Scientist: The target is the probable RNA-binding protein EIF1AD from Coccinella septempunctata: MKEVYDYSPPAENQQIVKITASKGNNLHEIETADKTRFLVSMPMKYRNYMWVKRGSFVIIQPIQEGVKIKGEIVRVLISQHIKYFKEVKIWPDAFYDKQELEETDDDNDDDPNEY

The starting nanobody, numbered sequentially along its chain, is: DVQLVESGGGLVQPGGSLRLSCAASGFTSNVRQEGWFRQAPGKEREFIGAITWKGGKKFYAVSVKGRFTISRDNSKNTLYLQMNSLRPEDTAVYYCAAFGVPSSGAGQLIYYWGQGTLVTVSS

Computed backbone of the complex, before any changes:
Amino acid sequence: MKEVYDYSPPAENQQIVKITASKGNNLHEIETADKTRFLVSMPMKYRNYMWVKRGSFVIIQPIQEGVKIKGEIVRVLISQHIKYFKEVKIWPDAFYDKQELEETDDDNDDDPNEY
Amino acid sequence: DVQLVESGGGLVQPGGSLRLSCAASGFTSNVRQEGWFRQAPGKEREFIGAITWKGGKKFYAVSVKGRFTISRDNSKNTLYLQMNSLRPEDTAVYYCAAFGVPSSGAGQLIYYWGQGTLVTVSS
Repeated sequence: MKEVYDYSPPAENQQIVKITASKGNNLHEIETADKTRFLVSMPMKYRNYMWVKRGSFVIIQPIQEGVKIKGEIVRVLISQHIKYFKEVKIWPDAFYDKQELEETDDDNDDDPNEY
Repeated sequence: DVQLVESGGGLVQPGGSLRLSCAASGFTSNVRQEGWFRQAPGKEREFIGAITWKGGKKFYAVSVKGRFTISRDNSKNTLYLQMNSLRPEDTAVYYCAAFGVPSSGAGQLIYYWGQGTLVTVSS
């Protein structure tokens, strides 16, 4: 997938979420930053090229009229995306662990790759 | 209330240059980045690049890297996009935006948009 070089921020109808389970049929349970869980789908055009597992972070967008399936995955985030989003201060606080959050409170201007 | 006003769009020949401006006011502590987006007819809005509010770090989409430069004049509270080596595929409405995390801790970013300025690249 060539989207590995896409560092654009989530669009305003999109959000970063954490995969909590795979449910088969290209469905995944996710958890939002505010601790809501629901199912999202992996679009067919990406499913041979986008791989997710429990603990992966993805960007989703909503789908209309979904009862159980409330969104679709539009981007899979890898470690370099996550590092960049932390650098530019748009990574959700809820997705830091407690130890990581304490360490990042010492945020200063000499972080050369975080802006 | 954040307000953004773009200017500087117009008609330019392939290979030419154009500089867009975005005058801004009313920023809140939630804003983390300012950036440029564009939307060509019949396409989704495309991220071009951004500059961090603090520290001035810049990032560019692959499609414009090396040709476009983002800068900010803090004394005028104005964001700029210098576009060089323009191509017909750069034809779009260009939007500036300010965005960041909500104070509520929700996962969706808060965005503030300008009205857009049209750039046409044609012979």

Colleague: None of these binders has been made or tested; structures and binding effects alike are predictions.

Scientist: Which binds more tightly, the starting nanobody or its R32->Y + Q108->R variant?

Colleague: Neither; they look about equivalent in the predictions, so the start remains our template, the best design so far. The pose shifts, but binder position 32 in CDR1 still rests against target K89, and 108 in CDR3 against target Q15.

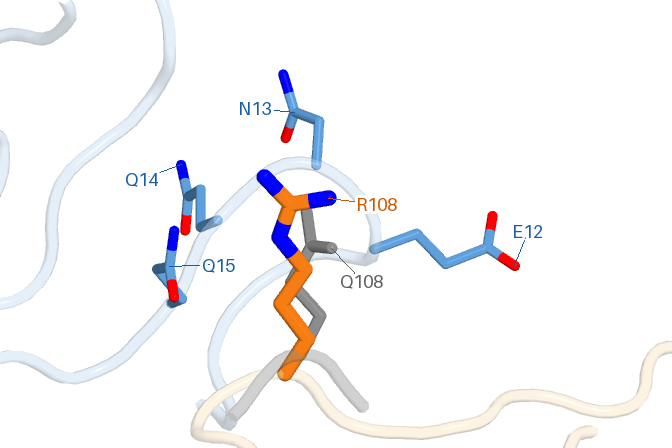
Q108->R near target E12 to Q15, with the old side chain gray, the new one orange and target residues blue. These views use one predicted model apiece and draw its polar contacts as dashes; a bond that most other predictions lack is treated as absent in the text.

Scientist: Does Q33->W + Y111->L hurt binding?

Colleague: Yes, predicted binding suffers badly, and no reliable pose emerges. In the template, CDR1's Q33 hydrogen-bonds to target Y84 and touches V88. CDR3's Y111 hydrogen-bonds to the target's P10 backbone and lies along P10, A11 and E12. Leucine's side chain cannot make that bond, though either swap could be responsible.

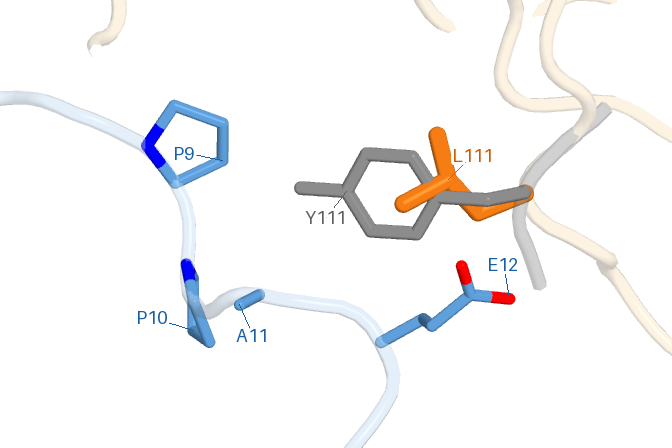
Y111->L overlaid on the template's pose, beside target P9 to E12.

Scientist: Does G55->W + Y111->D improve recognition of the target?

Colleague: No, predicted recognition worsens sharply, leaving the placement uncertain. Binder G55 in CDR2 has no steady contact to lose. Aspartate at 111 removes the ring and might repel target E12.

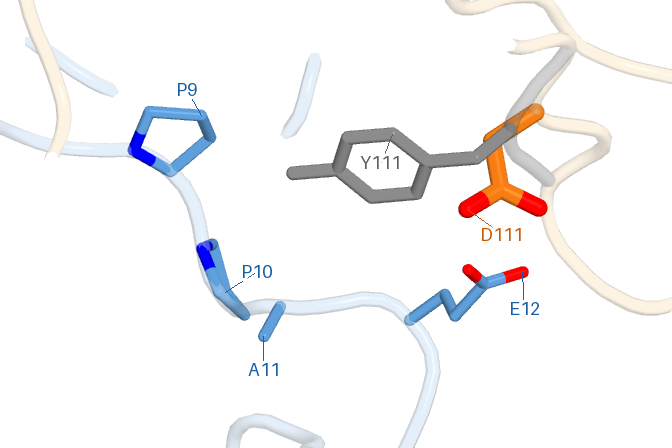
Y111->D overlaid on the template's pose, near target P10 and E12.

Scientist: How would binding shift with F99->M + L109->Y?

Colleague: It is expected to weaken greatly, with no dependable pose. In the template's CDR3, F99 meets target P9 and L109 meets target I90. Both swaps reshape hydrophobic contacts, perhaps spoiling their fit.

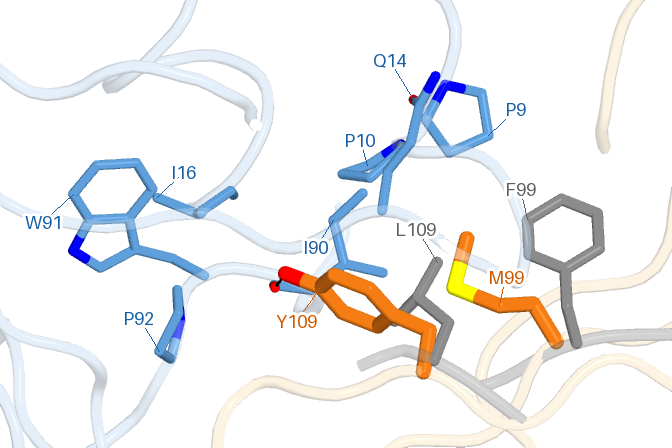
F99->M and L109->Y with target P9, P10 and I90.

Scientist: Is the nanobody a worse binder after P102->A + Q108->L?

Colleague: Yes, far worse by prediction, and it cannot be placed reliably. Leucine removes the polar group facing target Q15. Binder P102 has no steady contact, but its rigidity may help shape CDR3.

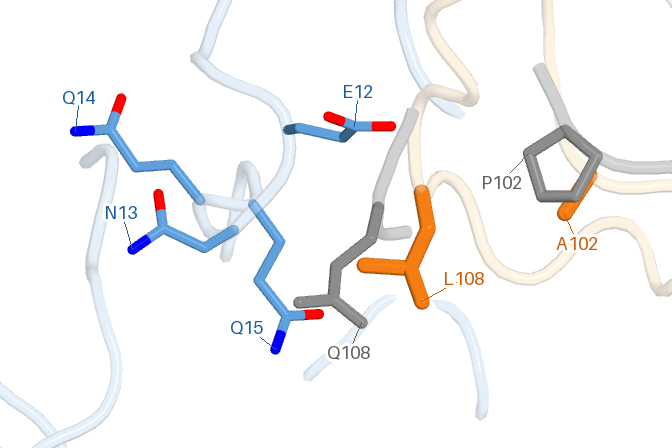
P102->A and Q108->L with target E12 to Q15.

Scientist: Would R32->L + K54->Y + K57->P be a gain or a loss?

Colleague: A large predicted loss, with a shifted pose. Binder L32 still touches target K89. In CDR2, position 54 stays without a steady partner, while P57 gains contact with target V88. These contacts don't explain the loss.

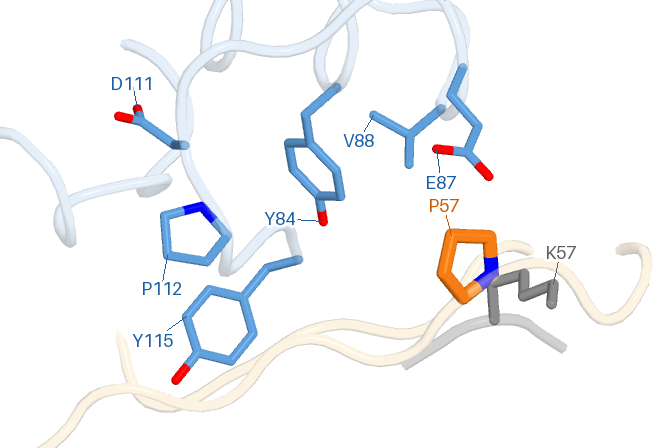
K57->P near target Y84, E87 and V88.

Scientist: Which binds more tightly, the template or the T52->M + Y111->K candidate?

Colleague: The template, by a wide predicted margin; the candidate has no convincing pose. CDR2's small T52 sits against target V88, where methionine may be too long. Lysine at binder 111 could in principle pair with target E12, but gives up tyrosine's flat packing surface.

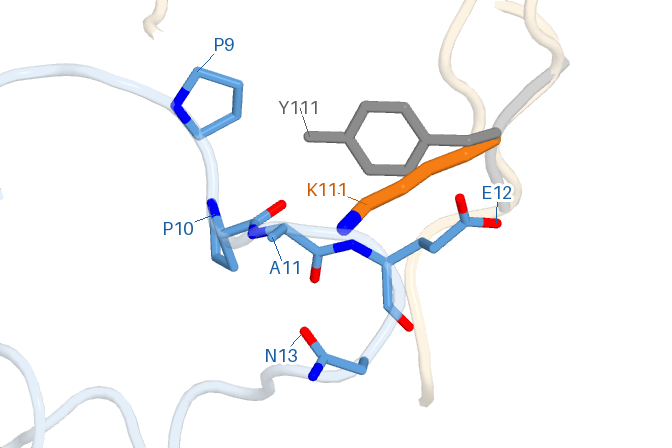
Y111->K overlaid on the template's pose, beside target P9 to N13.

Scientist: Does F59->Y + Q108->K + Y111->T hurt binding?

Colleague: Yes, severely in the predictions, and the pose is unresolved. Template F59 in CDR2 nestles against target Y7 and Y84. Adding its hydroxyl, putting a charge by target Q15 and removing the binder's Y111 ring happen together, so the blame can't be divided.

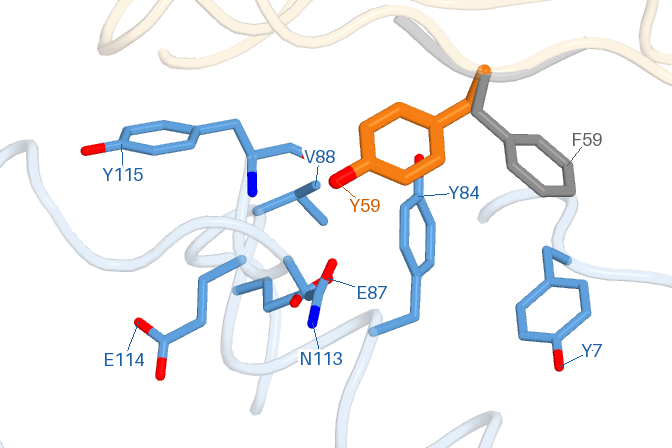
F59->Y overlaid on the template's pose, near target Y7 and Y84.

Scientist: Does G55->P + G107->A + Q108->N improve recognition?

Colleague: No, computed recognition worsens. Binder P55 makes no steady contact. In CDR3, A107 leans on target Q15, which glycine only grazes, and N108 trades Q15 packing for hydrogen bonds to the target's E12 and Q14 backbone. Losing flexible glycines may cost more than those contacts return.

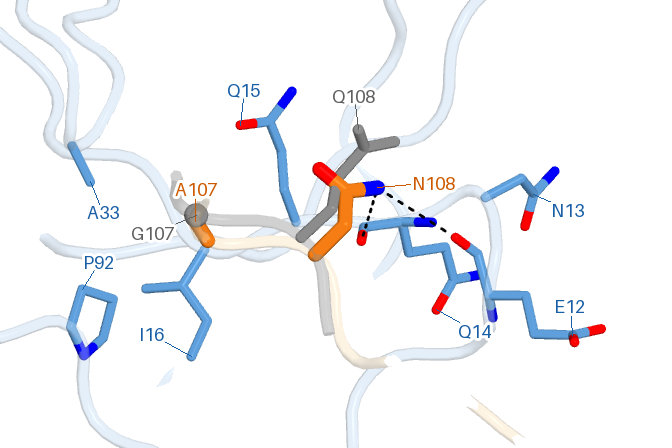
G107->A and Q108->N with target E12, Q14 and Q15.

Scientist: How would binding shift with V101->A + G105->L + Y111->F?

Colleague: It is predicted to weaken greatly, without a trustworthy pose. In the template's CDR3, V101 only brushes target K89 and I90, and G105 brushes target A33. Phenylalanine keeps the ring at 111 but lacks the hydroxyl, which may matter, though the other swaps cloud that inference.

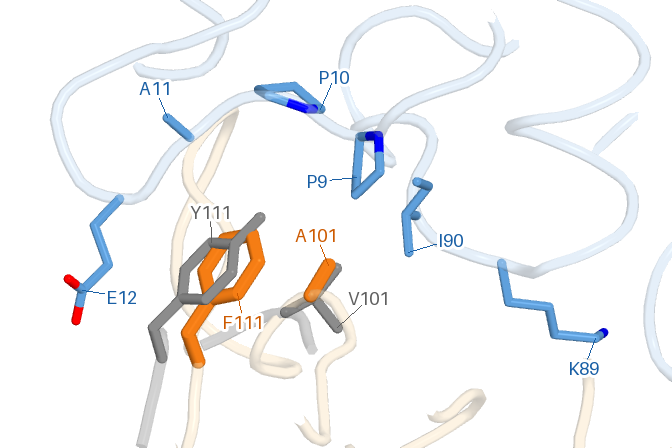
Y111->F and V101->A with target P10, E12, K89 and I90.

Scientist: Is T52->W + K54->Y + L109->K a worse binder than the template?

Colleague: Yes, much worse as modelled, with no clear placement. Tryptophan at binder 52 may crowd target V88, and lysine at 109 brings charge to the target's hydrophobic I90. Binder K54 has no steady contact to surrender.

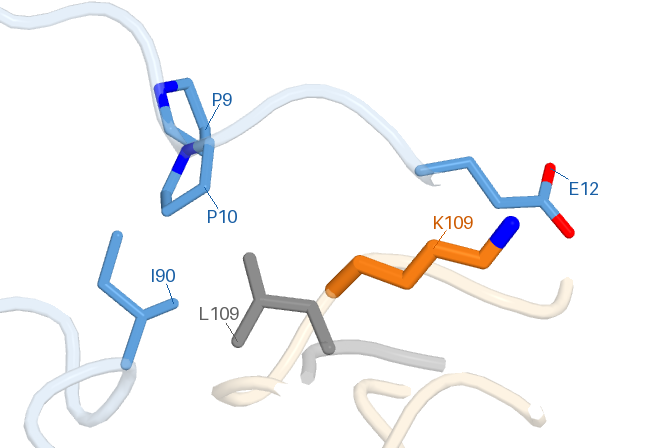
L109->K near target P9, P10 and I90.

Scientist: Would K57->Y + Q108->T + Y111->A be a gain or a loss?

Colleague: A heavy predicted loss, and the pose is uncertain. Binder K57 has no steady partner in this template. Threonine shortens the side chain facing target Q15, and alanine removes nearly everything that meets target P10 to E12.

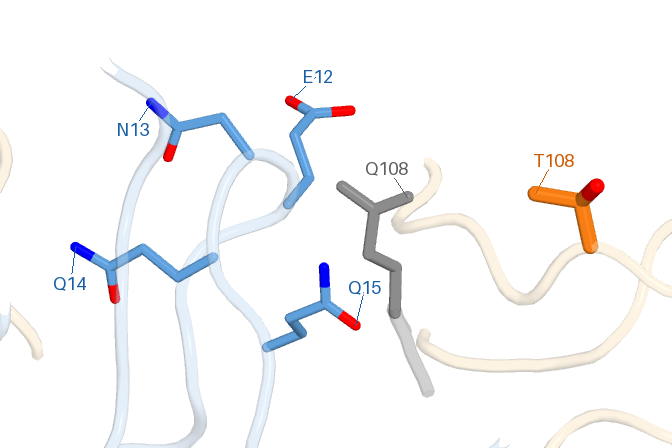
Q108->T overlaid on the template's pose, beside target E12 to Q15.

Scientist: Compare Q33->N + A106->S + Q108->Y with the template: which binds more tightly?

Colleague: The candidate is predicted to, and it becomes the template. Binder Y108 spreads across target N13, Q14 and Q15 and hydrogen-bonds to Q15; a broad ring with a polar tip plausibly suits these amides. Binder N33 hydrogen-bonds to the target's V88 backbone, replacing the bond to Y84, while CDR3 position 106 still makes no steady contact. Elsewhere, binder F59 exchanges target Y7 for V88, and framework W113 gains packing against target E12. No single swap can claim the credit.

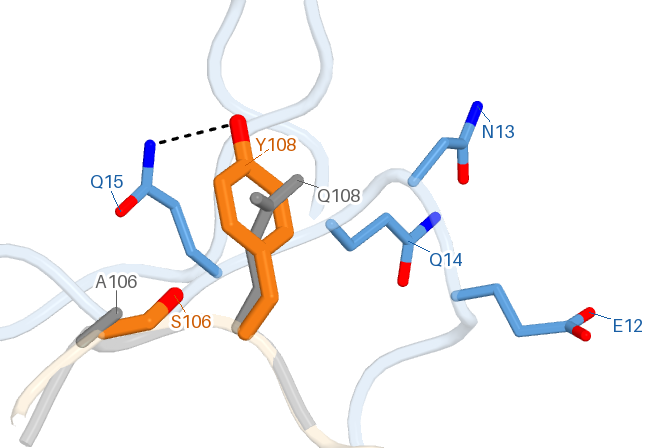
Q108->Y and A106->S with target N13, Q14 and Q15.

Scientist: Does F99->Y + V101->L hurt this new template?

Colleague: No, it helps predicted binding, and both swaps join the template. Binder V101 touches just target I90, whereas the longer leucine also reaches W91 and P92, probably covering that hydrophobic patch better. Binder Y99 keeps target P9 but drops the I90 contact that F99 makes in the preceding template. Framework F37 gains target P9, binder F47 and F59 gain target Y7, and F59 leaves target V88.

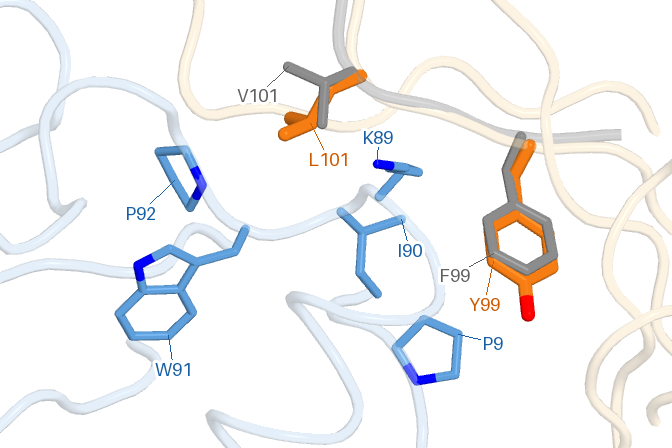
F99->Y and V101->L with target P9, I90, W91 and P92.

Scientist: Does R32->K + K58->A improve recognition?

Colleague: No, predicted recognition is essentially unaffected, so the template stays. Lysine, long and positive like arginine, still lies against target K89, and CDR2 position 58 has no steady contact either way. The template's salt bridge from binder K57 to target E87 disappears without evident cost.

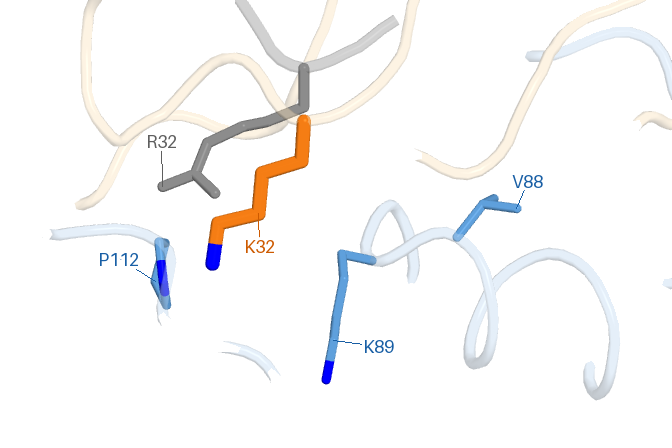
R32->K near target V88 and K89.

Scientist: How would binding shift with V31->I + R32->K?

Colleague: It is expected to stay about level, and neither swap is kept. CDR1 position 31 has no steady partner before or after, and binder K32 retains target K89. Binder F37 loses target P9, apparently with little consequence.

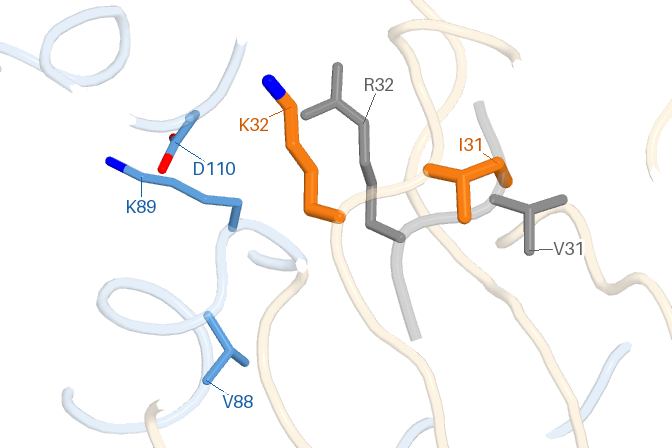
V31->I and R32->K with target V88 and K89.

Scientist: Is the nanobody a worse binder after L101->V + G105->N?

Colleague: Yes, it is predicted to bind worse. Binder V101 holds target I90 but loses W91 and P92. Binder N105 forms a backbone-to-backbone hydrogen bond with target D34, which glycine only skims. The decline despite that bond suggests leucine's reach matters, though N105 could carry its own cost.

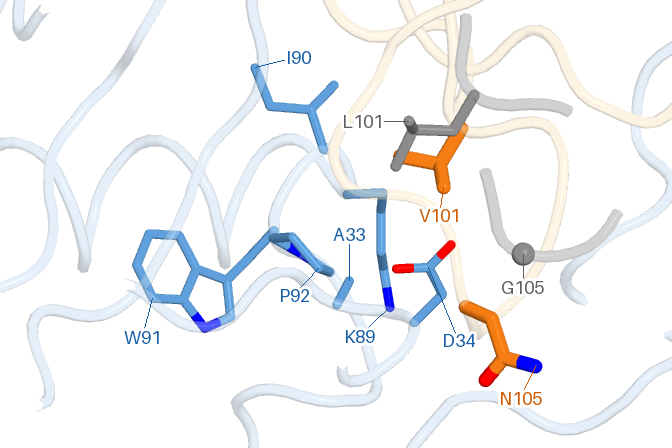
L101->V and G105->N with target D34, I90, W91 and P92.

Scientist: Would L101->V + Y111->L be a gain or a loss?

Colleague: A large predicted loss, with no credible pose. Valine again shortens the side chain reaching target W91 and P92. The steeper fall than in the previous candidate points toward losing binder Y111, with its bond to target P10 and packing along A11 and E12.

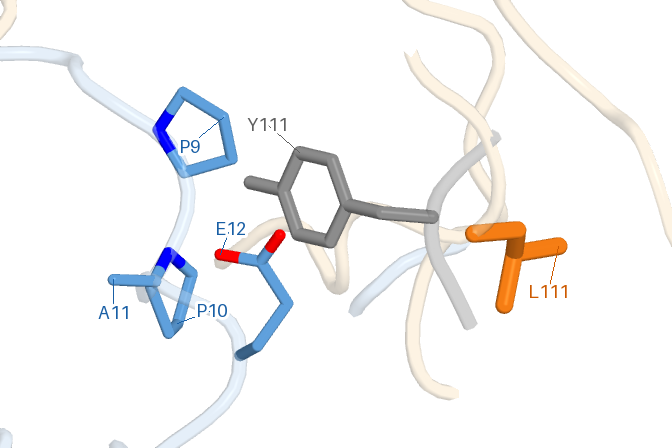
Y111->L overlaid on the template's pose, near target P10, A11 and E12.

Scientist: Which binds more tightly, the template or R32->K + K54->S + S103->P?

Colleague: Neither; the predictions put them about even, and the template stands. Binder K32 preserves the contact with target K89, while positions 54 in CDR2 and 103 in CDR3 have no steady contact in either design.

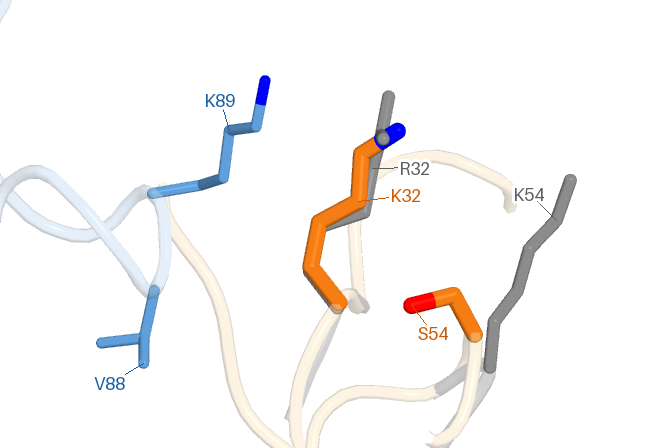
R32->K and K54->S with target V88 and K89.

Scientist: Which design comes out best overall?

Colleague: The one carrying Q33->N + F99->Y + V101->L + A106->S + Q108->Y, predicted to bind far better than the start, with a confidently modelled interface: DVQLVESGGGLVQPGGSLRLSCAASGFTSNVRNEGWFRQAPGKEREFIGAITWKGGKKFYAVSVKGRFTISRDNSKNTLYLQMNSLRPEDTAVYYCAAYGLPSSGSGYLIYYWGQGTLVTVSS

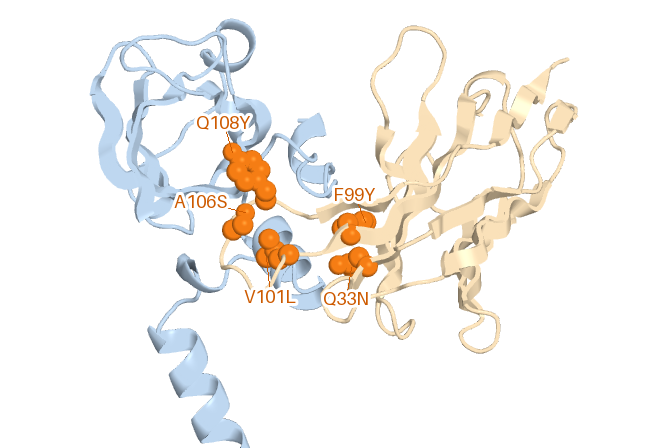
The final complex, with the target pale blue, the binder pale orange and side chains that differ from the start as orange spheres.

Scientist: What does this target want from a binder?

Colleague: The predictions favor aromatic side chains along the target's Y7 to Q15 stretch. Binder F37, F47 and Y99 gather around target P9, and binder F59 spans target Y7 and Y84. Rings that also hydrogen-bond cover the rest: binder Y111 bonds to the target's P10 backbone, W113 to target E12, and Y108 to target Q15.

Around the target's I90, they favor hydrophobic side chains with enough reach, namely leucines at binder 101 and 109. Target V88 is met by the binder's compact, polar N33 and T52. Binder 32 accepts arginine or lysine about equally.

They argue against replacing binder Y111: every candidate doing so fares far worse, even with phenylalanine, although always alongside other swaps. With the same caveat, they disfavor bulk at binder 33 or 52, tyrosine or lysine at 109, and shortening 101. An added hydrogen bond is no guarantee of better predicted binding, especially when hydrophobic packing is lost with it.